A methionine on a strand of the target, a bacterial DUF4440 domain-containing protein, offers a greasy side chain right beside a lysine. The surrounding site includes acidic residues, histidines and a proline-rich tail, and the binder facing it is a 65-residue minibinder with three helices. All structures here are computed, so every effect on binding should be read as a prediction rather than a measurement.

Target sequence: MKFMTIRSFHTLLLGLGLLAASTPLSAQTPDAQVRAAVERYNAAFTTRDLPTLKALLAEDIVLYEHSVRNIGLADVWENHLRPEVEAFENTTARFTNVRVTSTPEMALVTREYAIHATMKGKPIDAQGNETMVWVRRDSRWVVTHIHYSHPCPRPAPAQ

Starting binder sequence: MLLETFKEYAEDIEKNPKLAYFYLRVMYRQMVRAADDLDDGDLDEEEYAEAYDIMMRMYEKYGRR

This is the structural model for those sequences.
């Protein structure tokens, strides 16, 4: 009696109710989890939340910008991201055409970006294309590869 | 002034060459904006050329590693 009632009743009601009322972050799709991690990355960068930003980086991260590369967490952090975040003032960022292709363990993120900031009183303006590779490690999403580029500045007019 | 700022960046690179790529990326981005200012008449051609030259000299010395 109790088993038949529980099976019929709980299957229909508890399944829907529990999913609606108690969906933790870890129950989201890989796509939703990656999008949330990317948003944490974006916010940490613009608000100078260094501990959060660093925690989102894989130990084996590779970062390419144009022909420049940084290999490994120590190099990416000390020689690229931390100096940039510390030096930039009034940082704003916009991202468009965001595409996420994911599996439970890995995701490719592509997007267009526009970043504005100041450094030493001069404007920083960068807009271009960005590719990120995220992987799931220890139930967390961390970024293992970032590649972005923007237009080169033109030479001065001929003298 | 853009030129004075780029001179300061060059000095900072000489003091800590490990950050050369960071400063080159900053100069690169600031030169992109400066090109727009040049086109709009808001920046002098000589200042643009001298700042560009500092960036390129720093790239030649430190940026090909």
């Amino acid at each position: 009696m109790k088993f038949m009632t529980i099976r019929s009743f709980h299957t229909l009601l508890l399944g829907l109710g529990l999913l609606a009322a108690s969906t933790p972050l870890s129950a989201q799709t890989p796509d939703a989890q990656v999008r949330a991690a990317v948003e944490r990355y974006n916010a940490a960068f613009t608000t100078r939340d260094l501990p959060t930003l660093k925690a989102l980086l894989a130990e084996d991260i590779v970062l390419y910008e144009h022909s420049v590369r940084n290999i490994g967490l120590a190099d990416v952090w000390e020689n690229h991201l931390r100096p940039e975040v510390e030096a930039f003032e009034n940082t704003t960022a916009r991202f468009t055409n965001v595409r996420v292709t994911s599996t439970p363990e890995m995701a490719l993120v592509t997007r267009e970006y526009a970043i504005h900031a100041t450094m030493k009183g001069k404007p920083i303006d960068a807009q271009g294309n960005e590719t990120m590779v995220w992987v799931r490690r220890d139930s967390r999403w961390v970024v293992t590869h970032i590649h972005y580029s923007h237009p080169c500045p033109r030479p001065a007019p001929a003298q | 002034m853009l030129l004075e700022t780029f001179k300061e960046y060059a000095e900072d690179i000489e003091k800590n060459p490990k950050l050369a790529y960071f400063y080159l990326r900053v100069m690169y981005r600031q030169m992109v904006r400066a090109a727009d200012d040049l086109d709009d008449g808001d920046l002098d051609e000589e200042e643009y050329a001298e700042a560009y030259d500092i960036m390129m000299r720093m790239y030649e010395k430190y940026g090909r590693r």

The binder's second helix runs across the site, from target M119 and the acidic pair E65 and E84 toward the tail at P153 to P157. Its first helix lies by target K120 and K122, and its third follows the tail. Every replacement is made in the binder.

Trial 1 introduces M1E, Y9I and Y52L into the starting design. Terminal M1 grazes target K122, Y9 in the first helix rests against target M119 and K120, and Y52 in the third lies along target R154 and P155. The predicted effect is strongly negative. No reliable binding arrangement emerges; losing aromatic surface on both flanks may be responsible. The starting design is retained.

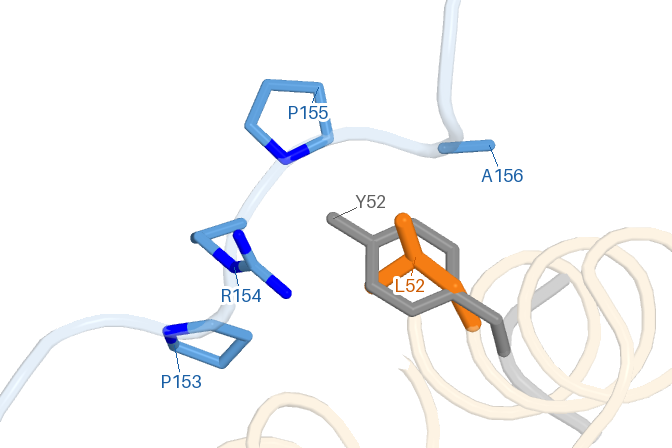
Y52L beside target P153 to A156, with the old side chain gray, the new one orange and target residues blue. The close-ups each come from a single predicted structure, whose polar contacts are dashed; the text follows the consensus of the predictions, so the two can differ.

Trial 2 makes F22L and R29F in the second helix. F22 touches target P83, E84, A87 and M119, while R29 forms salt bridges with target E65 and E84 and lies against I124, A126 and H150. The pair is computed to be favorable and becomes the best design so far. L22 keeps the old contacts except P83, and F29 sits against target A126 and H150. Target K120 now pairs with binder D12 instead of E8 and hydrogen-bonds to binder Y23. A nonpolar ring may suit this patch better than a charge that is costly to bury, though neither replacement is tested alone.

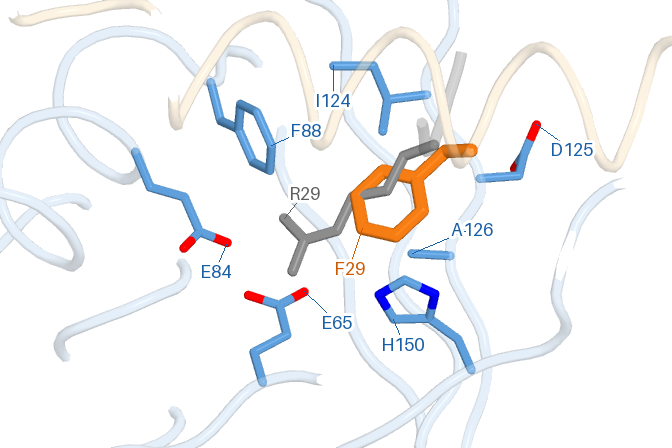
R29F among target E65, E84, I124, A126 and H150.

Trial 3 combines R25L, F29Y and Y59F. R25 bridges to target E65 and E84, F29 contacts target A126 and H150, and Y59 in the third helix just reaches target S67. Here the predicted effect is negative, so the trial 2 design stands. L25 still touches E65 but cannot form salt bridges, and F59 remains peripheral. Y29 adds hydrogen bonds to target E65, Y113 and H150, which may not repay the cost of stripping water from its hydroxyl.

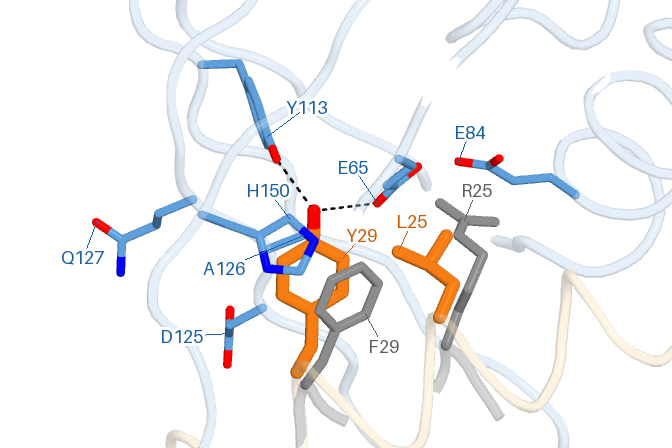
F29Y and R25L near target E65, E84, Y113 and H150.

Trial 4 tests E46D, at a third-helix position with no consistent target contact. The computed effect is neutral, and the replacement is not kept. D46 also stays clear of the target, so shortening this acid probably matters little.

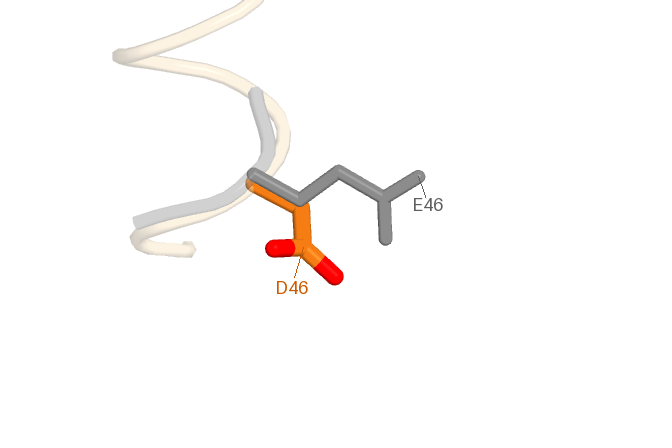
E46D, with no target residue near enough to draw.

Trial 5 pairs L22G with Y52F. L22 lies against target E84, A87 and M119, and Y52 against target P155. The combination is computed to be highly unfavorable and is dropped. G22 only skims its neighbors, whereas F52 still contacts target P153 to P155. Glycine removes a nonpolar side chain and tends to weaken helices, making it the likelier cause, although the lost hydroxyl at 52 may contribute.

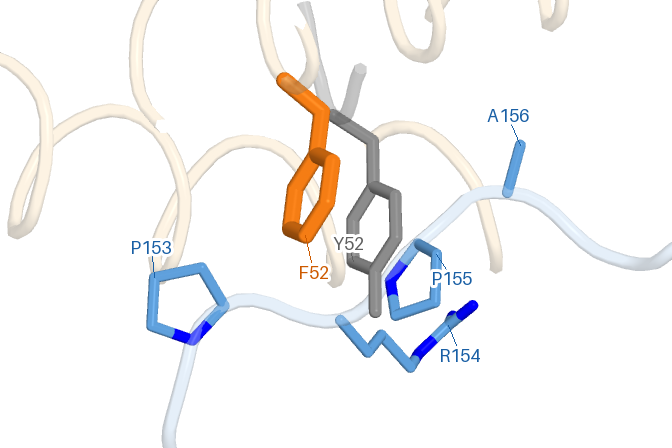
Y52F alongside target P153, R154, P155 and A156.

Trial 6 brings in Y9L, Y23T and R33D. Both tyrosines touch target M119, Y23 also contacts and hydrogen-bonds to target K120, and R33 in the second helix pairs with target D125. A large negative effect is predicted, and none is retained. L9 shifts to target K122, T23 keeps only a simple contact with K120, and D33 sits near the like charge of D125. Uncovering M119 and setting acid against acid could both hurt.

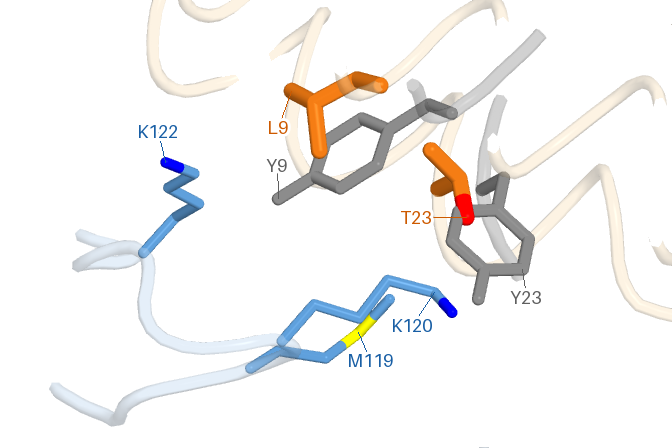
Y23T and Y9L near target M119, K120 and K122.

Trial 7 comprises T5E, F29A and A49I. T5 in the first helix touches target K122, F29 covers target A126 and H150, and A49 in the third helix brushes target A156. The set is computed to be unfavorable and is set aside. E5 finds no stable partner, and A29 makes only glancing contact with target D125. I49 reaches target A156 and P157, but this apparently cannot make up for losses such as the ring at 29.

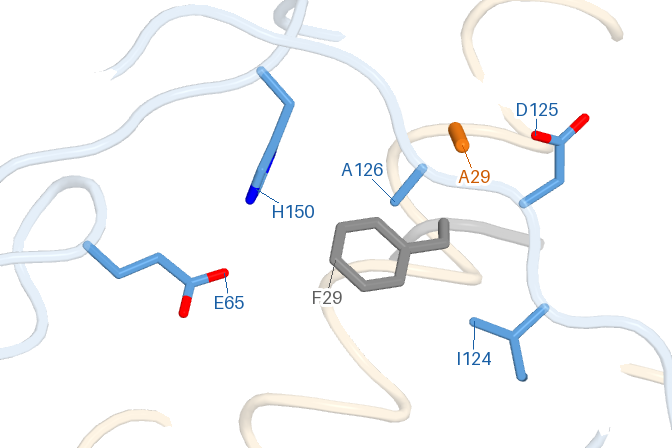
F29A with target E65, I124, D125, A126 and H150.

Trial 8 applies Y9E, L19I and Y52K. Y9 contacts target M119, the loop residue L19 grazes target P83, and Y52 rests on target P155. The predicted effect is negative, leaving the best design so far unchanged. E9 and I19 have no lasting contacts, while K52 hydrogen-bonds to the backbone of target R154. Charged side chains are plausibly poor substitutes for rings against methionine and proline.

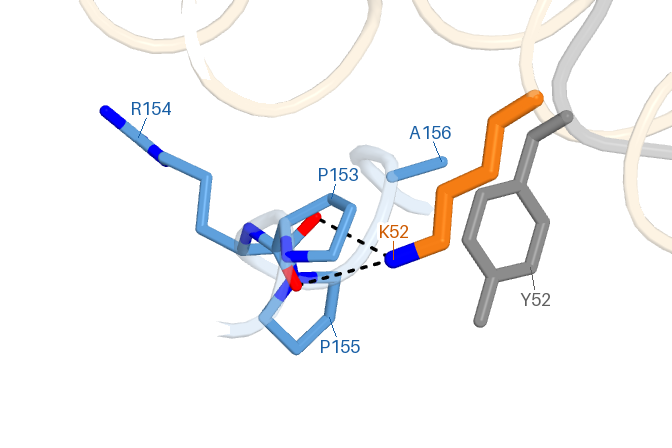
Y52K beside the target tail from P153 to A156.

Trial 9 makes the single replacement D12N in the first helix, where D12 forms a salt bridge with target K120. It is computed to be unfavorable and is not adopted. N12 loses the interaction, and binder Y23 no longer lies against K120. Because asparagine is nearly the same size as aspartate, the negative charge is probably what matters.

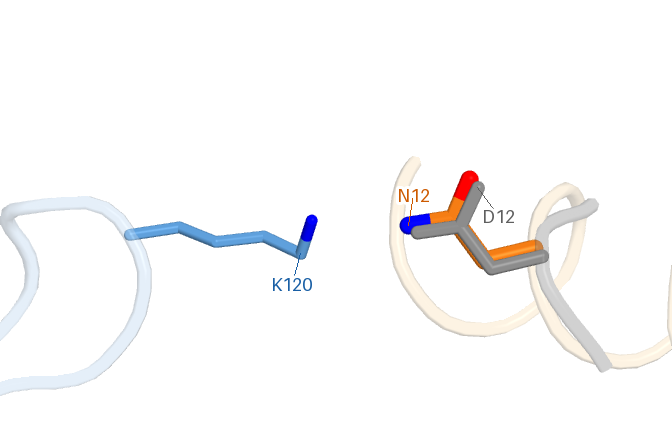
D12N opposite target K120.

Trial 10 introduces Y9K and Y48K. Y9 touches target M119, while Y48 in the third helix contacts target A156 and hydrogen-bonds to the backbone of R154. The predicted effect is sharply negative, and both are discarded. The model cannot place this variant with confidence. Each lysine removes a ring and brings positive charge toward a basic target residue, K120 or R154, which may explain the result.

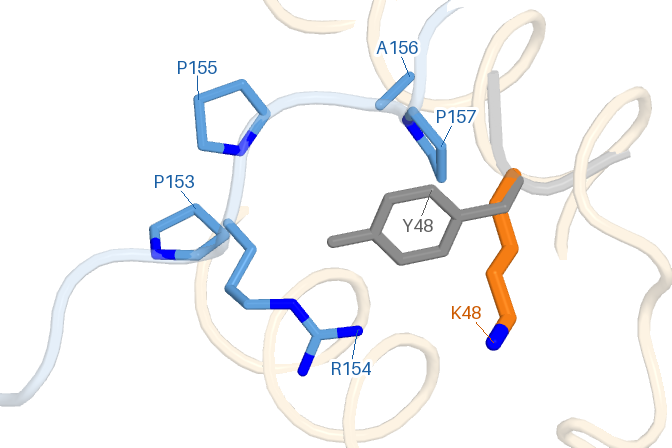
Y48K near target P153 to P157, with the variant laid onto the earlier design's pose.

Trial 11 combines Y23K and Y48L. Y23 lies against target M119 and hydrogen-bonds to K120, and Y48 holds target R154 and A156. This pair is computed to be very unfavorable, so the trial 2 design remains. No dependable complex is obtained. Lysine at 23 might repel K120, and leucine at 48 has no hydroxyl to offer the tail's backbone.

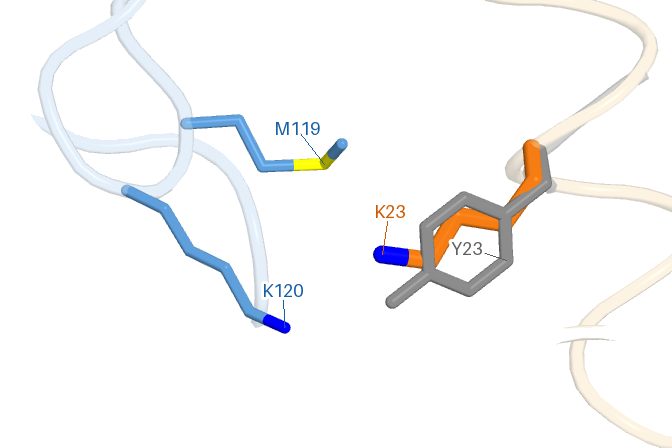
Y23K next to target M119 and K120.

Trial 12 tests Y21S, R25V and R64K. Y21 in the second helix touches target V68 and hydrogen-bonds to E65 and H80, R25 bridges to target E65 and E84, and R64 near the binder's end pairs with target D75. The predicted effect is essentially nil, and the set is not kept. S21 hydrogen-bonds to target N70, V25 contacts target E65 and V68, and K64 has no steady partner. Either these salt bridges add little or the new contacts offset their loss, so R25L is not clearly to blame in trial 3.

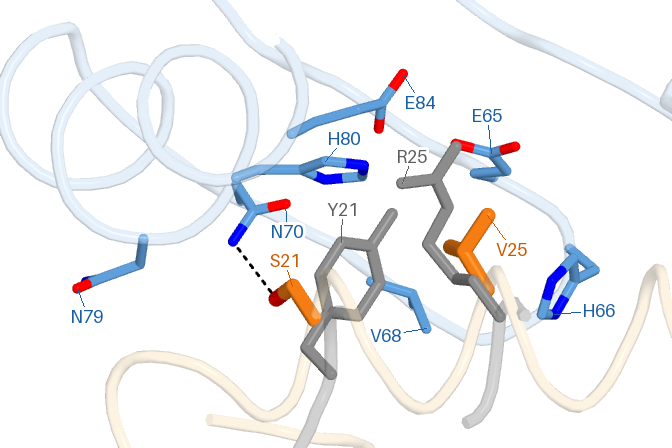
Y21S and R25V among target E65, V68, N70, H80 and E84.

Trial 13 makes L43V in the loop between the second and third helices, where L43 has no regular target contact. The replacement is computed to be neutral and is left behind. V43 is equally detached, which probably explains the lack of effect.

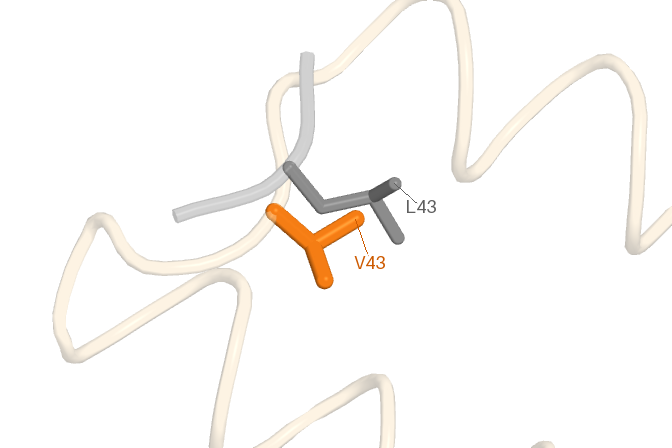
L43V, with no target residue within drawing range.

Trial 14 tests Y21Q, where the tyrosine contacts target V68 and hydrogen-bonds to E65 and H80. The predicted effect is positive, making this the best design so far. Q21 keeps a hydrogen bond to H80 and gains one to target N70, while binder L22 regains contact with target P83. A flexible amide seems to fit between these polar residues better than a bulky ring. Serine also reached N70 in trial 12, but lacked the hydrogen bond to H80.

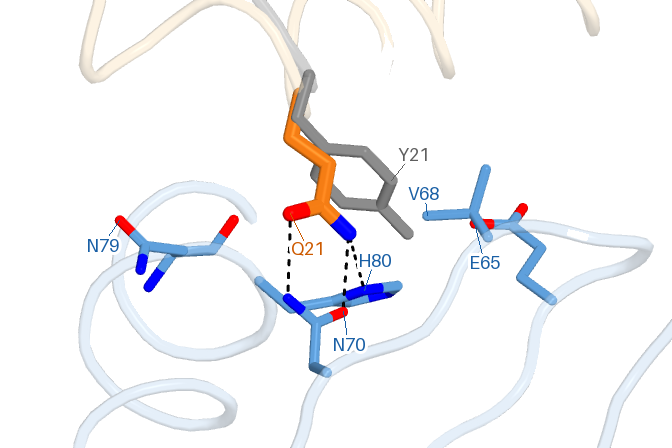
Y21Q among target E65, V68, N70, N79 and H80.

Trial 15 adds F6L, A34G and L38V. Neither F6 in the first helix nor A34 in the second consistently meets the target, and L38 only brushes target R154. Together they are computed to be favorable, and all are carried forward. The new side chains are no more engaged, so their contacts do not explain the gain. Binder E45 now pairs with target R154 and binder Y23 hydrogen-bonds to target K120, while binder Y9 leaves target M119, perhaps reflecting a small shift of the helices.

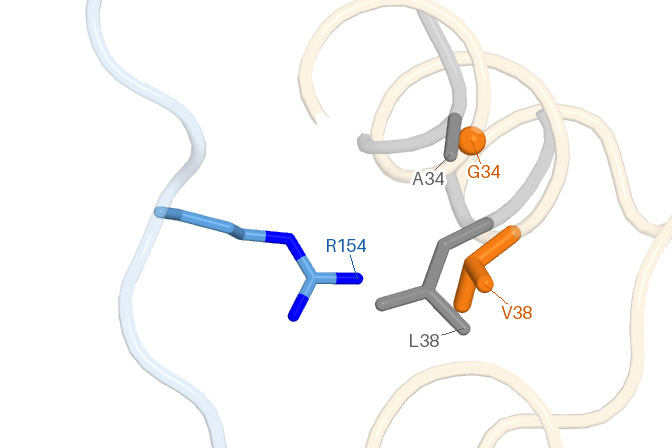
L38V and A34G, with target R154.

Trial 16 pairs Y28E with D42E. Y28 in the second helix lies against target H150, C152 and P153, and the loop residue D42 has no stable contact. No appreciable effect is predicted, so the trial 15 design stays. E28 retains H150 and P153 despite approaching the like charge of target E65, and E42 remains free. Position 28 appears not to require a ring.

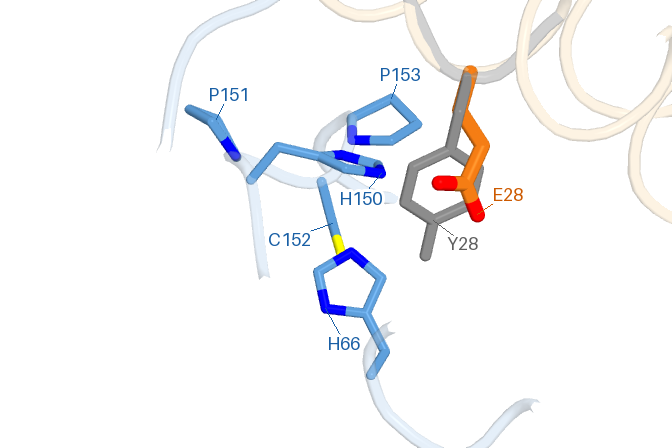
Y28E near target H66 and H150 to P153.

Trial 17 makes Y48Q and R64L. Y48 hydrogen-bonds to the backbone of target R154 and touches A156, while R64 contacts target V68, the backbone of R69 and the charge of D75. The predicted effect is strongly negative, and the pair is rejected. Q48 only skims target P155 and P157, L64 keeps just V68, and binder E45 loses its bridge to R154. Since trial 12 tolerated losing the D75 bridge, Y48Q is the more probable cause.

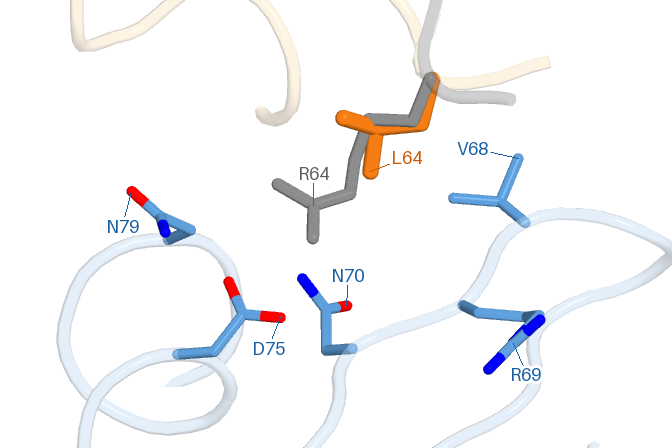
R64L beside target V68, R69, N70, D75 and N79.

Trial 18 tests R33A, where the arginine forms a salt bridge with target D125. The computed effect is negligible, and the replacement is not adopted. A33 makes no lasting contact, so the bridge appears dispensable. Any harm from R33D in trial 6 would therefore more likely come from repulsion.

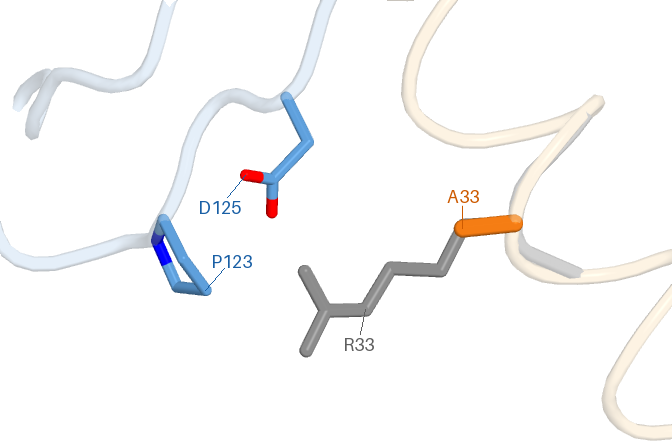
R33A near target P123 and D125.

The best design overall is that of trial 15, carrying F6L, Y21Q, F22L, R29F, A34G and L38V. It is computed to be much more favorable than the start, with a confidently modeled interface.

Final binder sequence: MLLETLKEYAEDIEKNPKLAQLYLRVMYFQMVRGADDVDDGDLDEEEYAEAYDIMMRMYEKYGRR

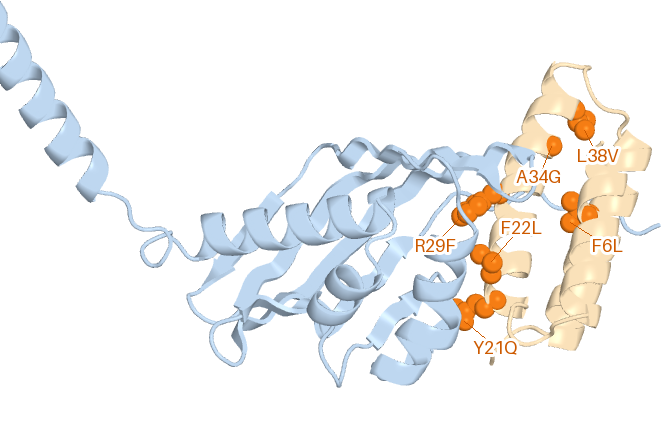
The final complex, with the target pale blue, the binder pale orange and side chains that differ from the start as orange spheres.

The predictions favor a central helix with nonpolar side chains toward the target's greasy patches: leucine at binder position 22 against target P83 and M119, and phenylalanine at 29 against target A126 and H150. They also favor glutamine at 21, between target N70 and H80, and an acid at 12, opposite target K120; these two preferences rest on single replacements. Tyrosines at 23, beside target M119 and K120, and at 48 and 52, along the target's tail, appear worth keeping, as does the one at 9. Every variant lacking any of them is predicted to bind less well, although each also carried other changes.

The modeled salt bridges from binder positions 25, 33 and 64 look less important, and positions 28, 42, 43 and 46 tolerate the replacements tried. The predictions argue against removing the charge at 12 and, less directly, against glycine at 22, alanine or tyrosine at 29, an acid facing target D125, and lysine in place of the tyrosines near target K120 and R154.